The target is a restriction endonuclease from Campylobacterales, or possibly one domain of it. The binding site is a largely helical surface near its C-terminus, together with neighbouring loops, and a 90-residue minibinder faces it with its second and third helices.

Target sequence: MMNMVIKQIERNVIDILSQYKSNFKSKKFDTIVSDSDILMDFFNITYETKMQNMQYWNRELGKVWELITKELFTSNKLFKPPESVNFGTDRPVDYFIGNLAIDAKYRIGSGDSGTLKKFKLYGKMLKEMEYNPVFLILRNDNLPAAITAAINGGWEIISDKDAFNFIINYSGIDIVQYLACLKAKYDFLR

Starting binder: MEKELIRQAEELIRQFKALIADPELSESLRAAARYFLTFSQQNLYRVKSVAASGLSEEGKLYIFKYIQVNITLIQEILEAIEARAAEERQ

This is the structural model for those sequences.
């Protein structure tokens, strides 16, 4: 057996993806234009479908991104497994890998003053506690003002191809290939 | 492990190239074969790059283990494409 941990990761990832595939099959919206990423490709979500309700899809794909990246990082025997940490009633990031405080984002699209203030506040708090705060972002079309505010708050921004490379470096798994393969396997085996 | 991963990736590359060249393969299966050929080439490159790196032997074996995960998945996909192609020919 190549790796029992790898088989467990595959089972957990498939469970996550299957749950959302069922949810996404019934969604219907009425906007049109093609644009794609690895999660949209996996779920066969066209740009048209996504534009029918950007808030819904960004929220749900962001949750998928968080859950999958956390699961992939549990395979990393060379680093401390991801964990969740609460700061009183606050949860400033999704999980930790050693001193990296990771907040997984699908896309940063909000530039309101409350959001920008939170980026600066949480970044400062995490840096004071000797963490390196990181936004791990799937998309590359993020709002520039929000990115600037995050950087000013001490956040490292890792997006798009850099995010895929980060996942390779910290989990060993090439997520682009992995999802393409799982989609093909899932499609052929049903 | 390095040598075996290289052999597997090179075999996949050869097999996908043969599928792509088959005039009787449907265009949808040909597109799939092209797609996974690209990943097979990337895996070959990555195994060689890791082998030549300054990483410890433990670090290299760790990464090789996860390259093997994707190679094994691609091998399963190749088998599925071949089976589907055989069905289409009758």
């Amino acid at each position: 057996m190549m790796n029992m941990v790898i088989k467990q990761i595959e089972r957990n990832v498939i469970d996550i993806l299957s749950q959302y595939k069922s949810n996404f099959k019934s969604k219907k919206f009425d906007t049109i234009v093609s644009d794609s990423d690895i999660l949209m490709d996996f779920f066969n979500i066209t740009y048209e479908t996504k534009m029918q309700n950007m808030q819904y899809w960004n929220r749900e794909l962001g949750k998928v991104w968080e859950l999958i990246t956390k699961e992939l990082f549990t395979s990393n025997k060379l680093f401390k497994p991801p964990e969740s940490v609460n700061f009183g009633t606050d949860r400033p990031v999704d999980y930790f890998i050693g001193n990296l405080a990771i907040d997984a984002k699908y896309r940063i699209g909000s530039g309101d003053s409350g959001t920008l203030k939170k980026f600066k506040l949480y970044g400062k708090m995490l840096k004071e506690m000797e963490y390196n705060p990181v936004f791990l972002i799937l998309r590359n079309d993020n709002l520039p003002a929000a990115i600037t505010a995050a950087i000013n708050g001490g956040w490292e921004i890792i997006s798009d191809k850099d995010a895929f490379n980060f996942i390779i470096n910290y989990s060993g798994i090439d997520i682009v290939q992995y999802l393409a393969c799982l989609k093909a396997k899932y499609d052929f085996l049903r | 492990m390095e040598k075996e991963l290289i052999r597997q990736a090179e075999e996949l590359i050869r097999q996908f190239k043969a599928l792509i060249a088959d005039p009787e393969l449907s265009e949808s299966l040909r597109a799939a074969a092209r797609y996974f050929l690209t990943f097979s080439q990337q895996n070959l490159y990555r195994v060689k790059s890791v082998a030549a790196s300054g990483l410890s032997e433990e670090g290299k074996l760790y990464i090789f283990k996860y390259i093997q995960v994707n190679i094994t998945l691609i091998q399963e996909i190749l088998e599925a494409i071949e089976a589907r192609a055989a069905e289409e020919r009758q």

Every structure and every change in binding described here is predicted, not measured. Each mutant is made from the best design so far, the incumbent, and compared with it. Mutations are always in the binder.

## Mutant 1: position 76

Q: Does E to L at position 76 give stronger predicted binding than the starting design?

A: No, predicted binding weakens. E76, on helix 3, forms a salt bridge with target K185. Leucine has no charge to offer the lysine, which probably explains the drop, and the mutant has no reliably modelled binding position.

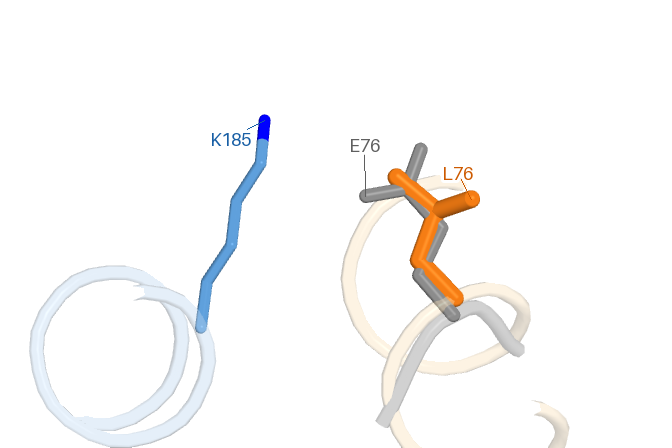
E to L at position 76 beside target K185, with the old side chain in gray, the new one in orange and the target's residues in blue. Only one of the repeated predictions is pictured each time, with dashes for its possible hydrogen bonds; the discussion ignores those that don't recur across predictions.

## Mutant 2: position 70

Q: How does N to D at position 70 compare with the incumbent in predicted affinity?

A: It falls short. N70 hydrogen-bonds to the backbone of target D174, while the mutant yields no convincing complex. Aspartate is similar in shape, but cannot donate a hydrogen bond and may be repelled by the acidic target residue.

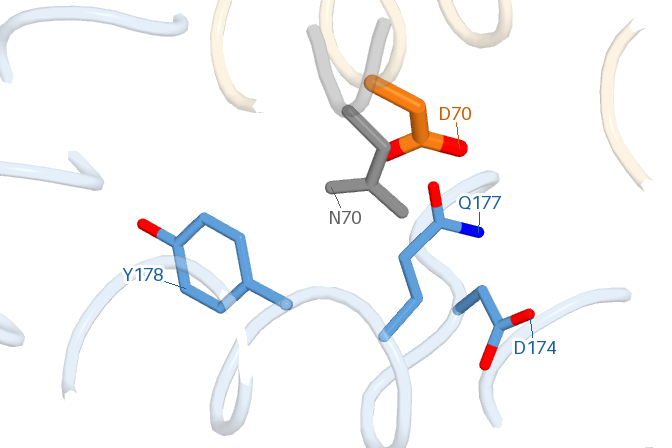
N to D at position 70, with target D174, Q177 and Y178.

## Mutant 3: position 77

Q: Where does I to V at position 77 land relative to the incumbent?

A: Far above it in predicted binding, so it becomes the incumbent. Valine keeps isoleucine's contacts with target C181 and A184 and adds K185. The binder shifts, perhaps because the smaller side chain lets the helices settle together.

Binder A32 now meets target F188, and binder Y62 trades hydrogen bonds to the target backbone at S75 and N76 for ones at I168 and N169. Binder Q42 loses its bond to target Q177.

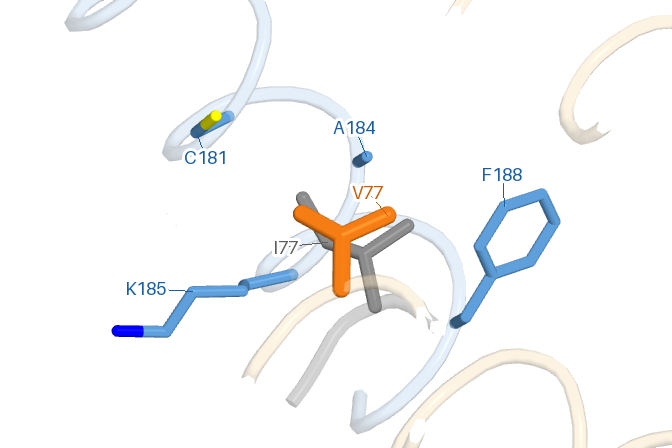
I to V at position 77, with target C181, A184, K185 and F188.

## Mutant 4: positions 39 and 66

Q: How do F to E at position 39 and Y to F at position 66 together alter the interaction?

A: The predicted interaction is greatly diminished. F39 lies against target V176, Q177 and A180, and binder Y66 against target I168 and G172; the mutant cannot be placed with confidence. Burying a charge at position 39 is a plausible cause, but the two mutations are not separated.

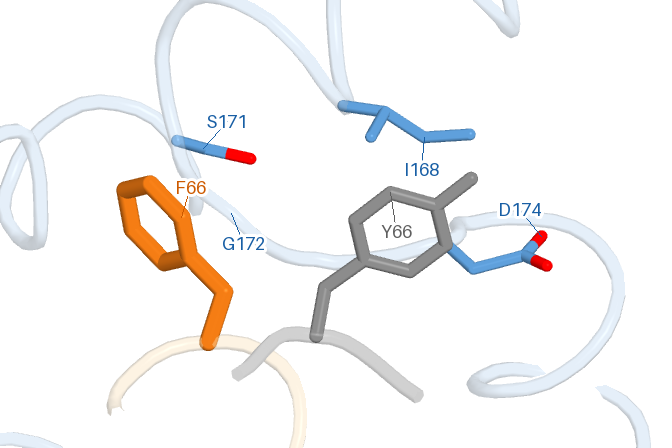
Y to F at position 66, with target I168, S171, G172 and D174.

## Mutant 5: position 63

Q: What happens to affinity with I to Q at position 63?

A: Predicted affinity holds steady, and the incumbent stays. I63 has no consistent target contact, and glutamine only grazes target N169. Binder Q42 regains its hydrogen bond to target Q177, with no evident benefit.

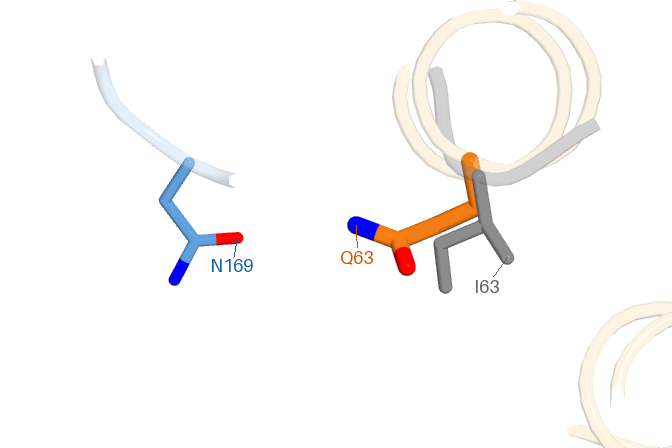
I to Q at position 63, with target N169.

## Mutant 6: position 74

Q: Does I to V at position 74 bring stronger binding?

A: No, predicted binding weakens sharply. Both side chains only brush target Q177 and C181, so local contacts do not explain it. Elsewhere, binder A32 loses target F188, and binder Y62 loses packing against target N169 and a bond to the G172 backbone. I74 may help position the binder indirectly.

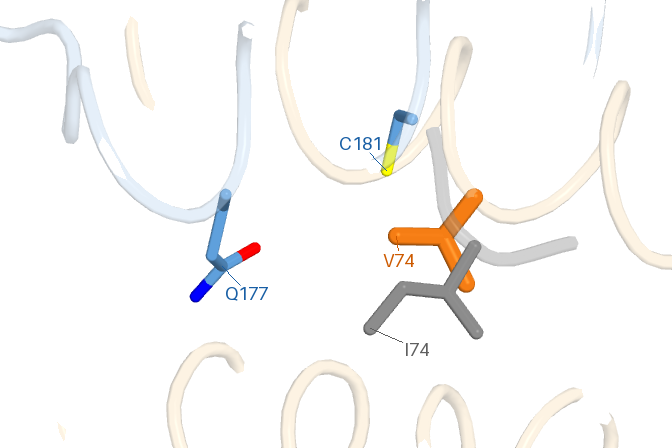
I to V at position 74, with target Q177 and C181.

## Mutant 7: position 62

Q: How does Y to F at position 62 measure up against the incumbent?

A: It outperforms it in predicted affinity and is carried forward. Tyrosine hydrogen-bonds to the target backbone at I168, N169 and G172; phenylalanine, lacking the hydroxyl, simply rests against I168 and N169. Those bonds may not repay the cost of taking the hydroxyl out of water.

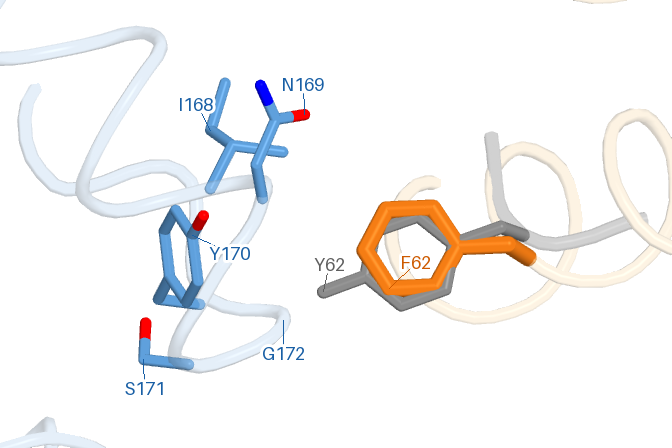
Y to F at position 62, with target I168 through G172.

## Mutant 8: position 81

Q: Where does I to M at position 81 land?

A: On par in predicted binding, so it is not kept. Either side chain leans on target F188, suggesting some freedom in hydrophobic shape here. New hydrogen bonds from binder R84 to the target backbone at D187 and F188 bring no clear gain.

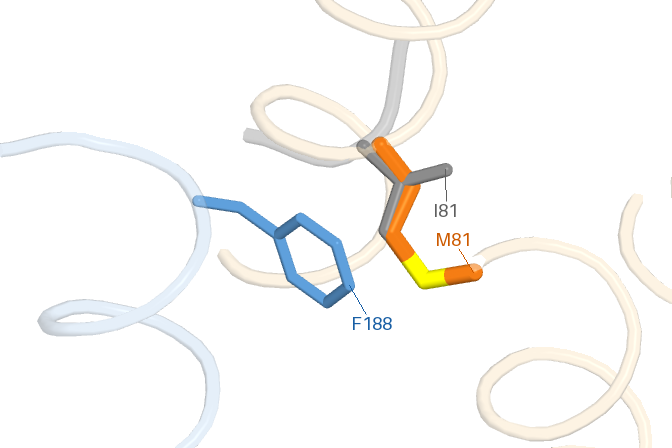
I to M at position 81, with target F188.

## Mutant 9: positions 70 and 84

Q: How do N to H at position 70 and R to K at position 84 change the interaction?

A: It is predicted to be much weaker. N70 at this point hydrogen-bonds to target D174; histidine bonds to that residue's backbone and also touches target I173. K84 gives up arginine's contact with target F188.

Binder F62 and Y66 both lose target I168, and F62 loses target N169 too. The bulkier histidine may push the binder off this patch, though either mutation could be responsible.

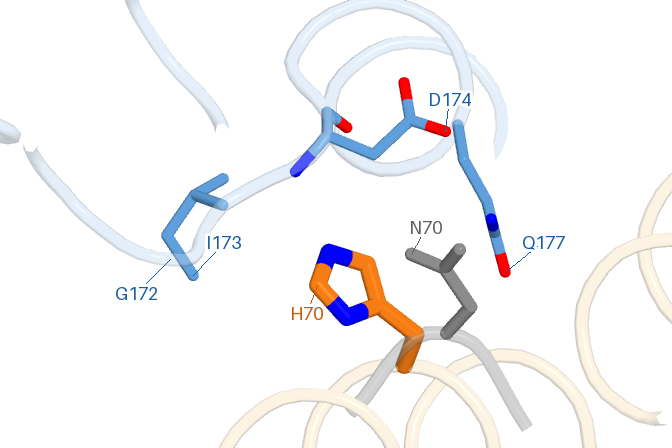
N to H at position 70, with target G172, I173, D174 and Q177.

## Mutant 10: position 43

Q: What does N to S at position 43 do to affinity?

A: Predicted affinity falls steeply. N43, on helix 2, hydrogen-bonds to target Q177, and with serine no dependable arrangement emerges. Serine is also polar, but is probably too short to reach.

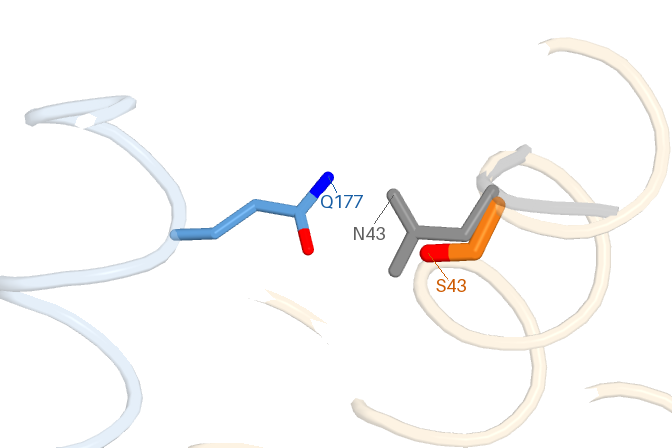
N to S at position 43 near target Q177, with the mutant laid onto the earlier design's pose.

## Mutant 11: position 84

Q: Does R to E at position 84 strengthen binding?

A: No, modelled binding weakens. Glutamate touches target F188 as arginine does, but binder A80 loses contact with target L189. The reversed charge may sit poorly near target D187.

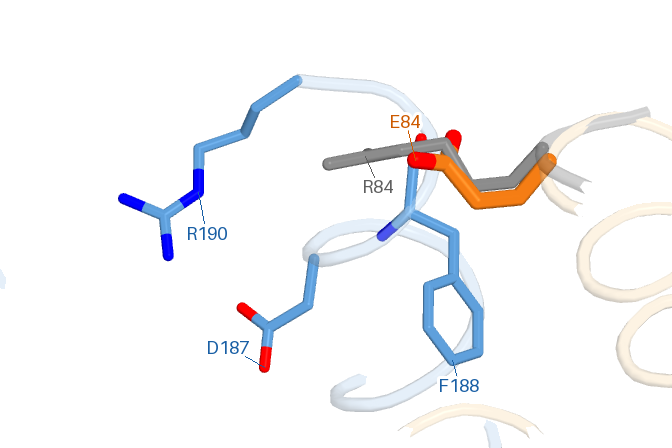
R to E at position 84, with target D187, F188 and R190.

## Mutant 12: position 36

Q: How does F to V at position 36 compare with the incumbent?

A: It falls short in predicted affinity. The F36 ring on helix 2 covers target A180, C181 and A184, whereas valine scarcely reaches A184. Such small target residues probably need a large partner to fill the space above them. Packing against target V176, F188 and L189 also suffers, although binder N70 gains a hydrogen bond to target Q177.

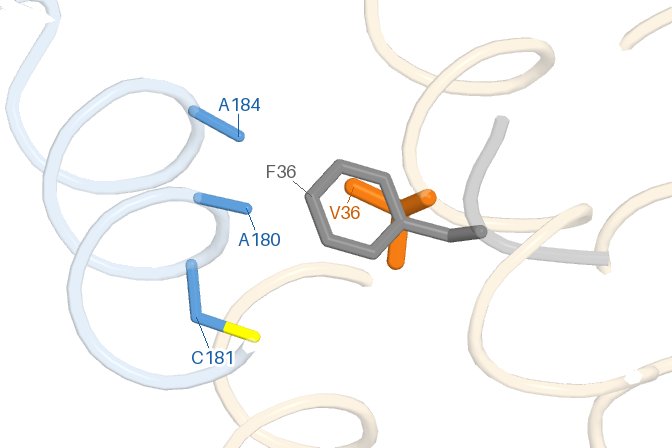
F to V at position 36, with target A180, C181 and A184.

## Mutant 13: positions 76 and 77

Q: Where does E to D at position 76, combined with V to W at position 77, land?

A: Far below the incumbent in predicted binding. E76 forms salt bridges with target K7 and K185, despite target E10 nearby, and binder V77 fits against target C181 and A184. The mutant's placement is uncertain. Tryptophan probably crowds the interface, and aspartate may not reach the lysines, but neither is tested alone.

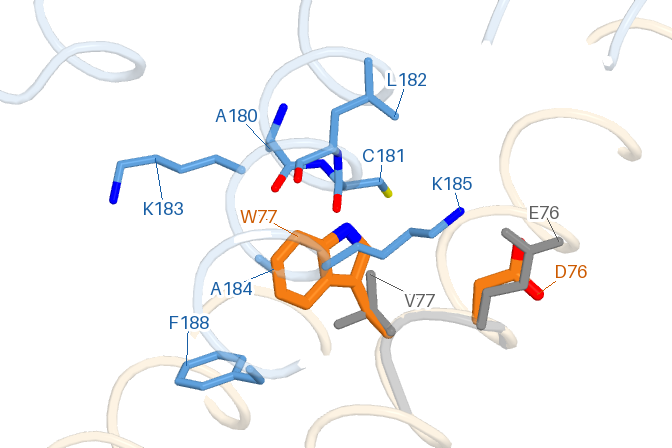
V to W at position 77 and E to D at position 76, laid onto the earlier design's pose, with target A180 through K185 and F188.

## Mutant 14: position 36

Q: How does F to Y at position 36 alter the interaction?

A: The computed interaction is greatly diminished. Tyrosine retains the contacts with target A180, C181 and A184 and adds a hydrogen bond to the A180 backbone. Binder A32 loses target F188, while binder A80 switches from target L189 to F188. Accommodating a hydroxyl on this nonpolar patch may cost more than the bond returns.

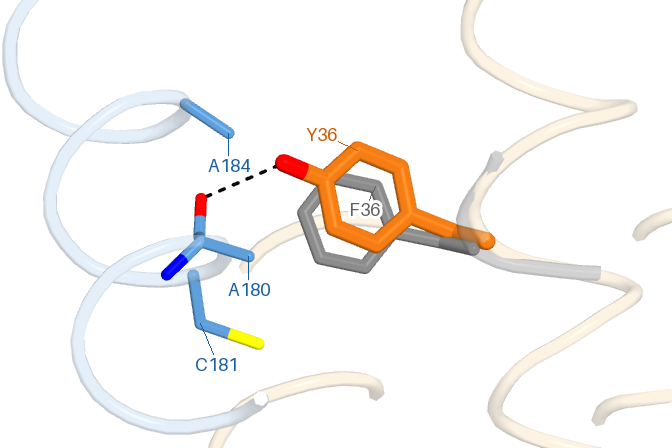
F to Y at position 36, with target A180, C181 and A184.

## Mutant 15: position 84

Q: What happens to affinity with R to P at position 84?

A: Predicted affinity falls. Proline does not keep arginine's contact with target F188, and binder A32 loses that partner too. Lacking a backbone NH, proline may also fray the end of helix 3.

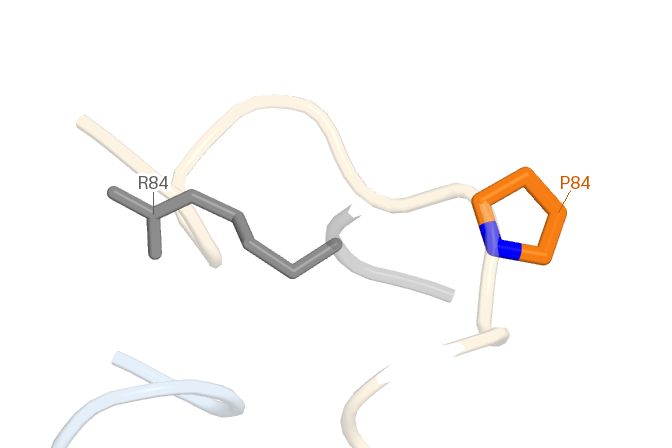
R to P at position 84, with the old binder laid onto the new pose and no target residue close enough to draw.

## Mutant 16: position 43

Q: Does N to T at position 43 give stronger binding than the incumbent?

A: No, predicted binding is far weaker. Where N43 bonds to target Q177, threonine leaves no trustworthy model of the complex. As with serine, a short hydroxyl side chain seems unable to replace the amide's reach and geometry.

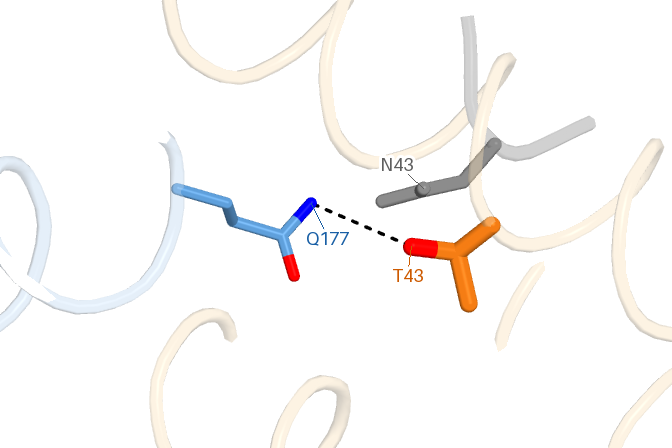
N to T at position 43, with target Q177.

## Mutant 17: positions 63 and 66

Q: How does I to Q at position 63, together with Y to G at position 66, compare with the incumbent?

A: It outperforms it in predicted affinity, and both mutations are kept. Unlike the disengaged I63, Q63 hydrogen-bonds to the target backbone at I168 and N169. Binder Y66 rests on target I168 and G172, while glycine only skims G172 and I173.

Binder R46 gains a bond to the target G172 backbone, and binder E58 a salt bridge with target K77. Binder F62 moves from target I168 and N169 to N76, and binder A32 loses its packing against target F188. Since Q63 alone is neutral in an earlier incumbent, removing the ring may give it access, but G66 is never tested alone.

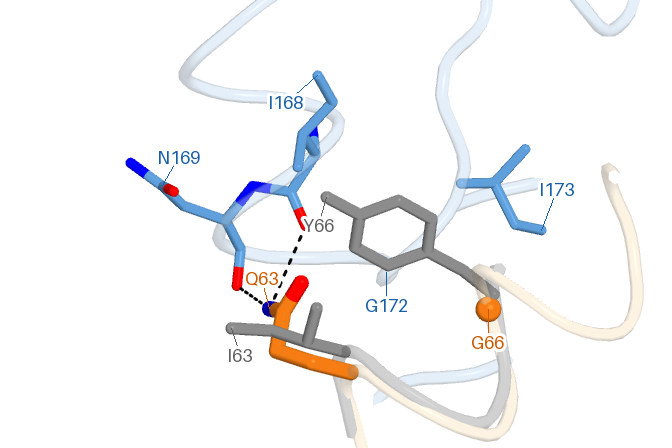
Y to G at position 66 and I to Q at position 63, with the old binder laid onto the new pose, beside target I168, N169, G172 and I173.

## Mutant 18: position 32

Q: Where does A to Y at position 32 land relative to the incumbent?

A: Level with it in predicted binding, so alanine stays. A32 hardly reaches target F188, whereas tyrosine lies against target A184 and F188 and hydrogen-bonds to D187. Binder Y35 also picks up target A180. The extra contacts bring no apparent advantage.

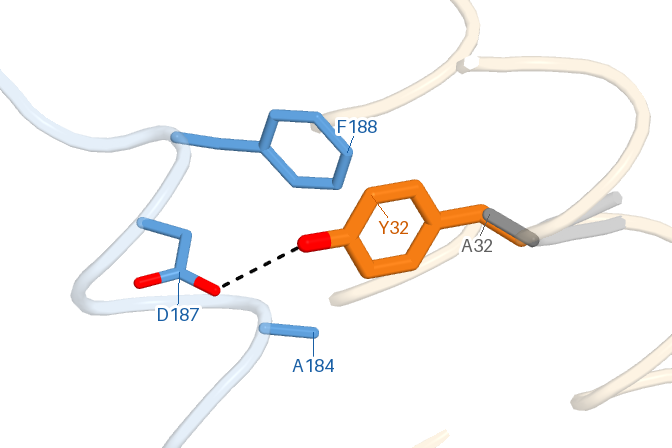
A to Y at position 32, with target A184, D187 and F188.

## What this target wants

The best design carries I to V at position 77, Y to F at position 62, I to Q at position 63 and Y to G at position 66. Its predicted binding is far better than the starting design's, and its interface is modelled with confidence.

Final binder: MEKELIRQAEELIRQFKALIADPELSESLRAAARYFLTFSQQNLYRVKSVAASGLSEEGKLFQFKGIQVNITLIQEVLEAIEARAAEERQ

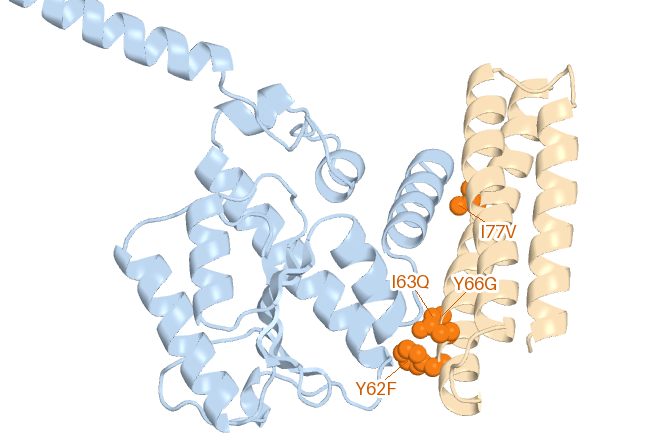
The whole final complex, with the target in pale blue, the binder in pale orange and side chains that differ from the start as orange spheres.

The predictions favor a closely fitted hydrophobic face along the target helix from V176 to F188. Binder F36 and F39 supply the rings, alongside V69, L73, I74 and V77, while binder L29, A80 and I81 meet target F188. Phenylalanine beats valine and tyrosine at position 36, valine beats isoleucine at 77, and the reverse holds at 74. Positions 32 and 81 are more forgiving.

Among polar contacts, they favor asparagine at binder positions 43 and 70, facing target Q177 and D174, and glutamate at 76, facing target K185. Arginine is preferred at binder position 84. Near the target stretch from I168 to G172, they favor phenylalanine at binder position 62, and glutamine at 63 paired with glycine at 66.

The predictions argue against short hydroxyl side chains at 43, aspartate at 70, leucine at 76, and glutamate or proline at 84. A charge at 39, histidine at 70 and great bulk at 77 also look risky, though that evidence comes only from double mutants. Throughout, fit appears to be a better guide to predicted binding than added hydrogen bonds.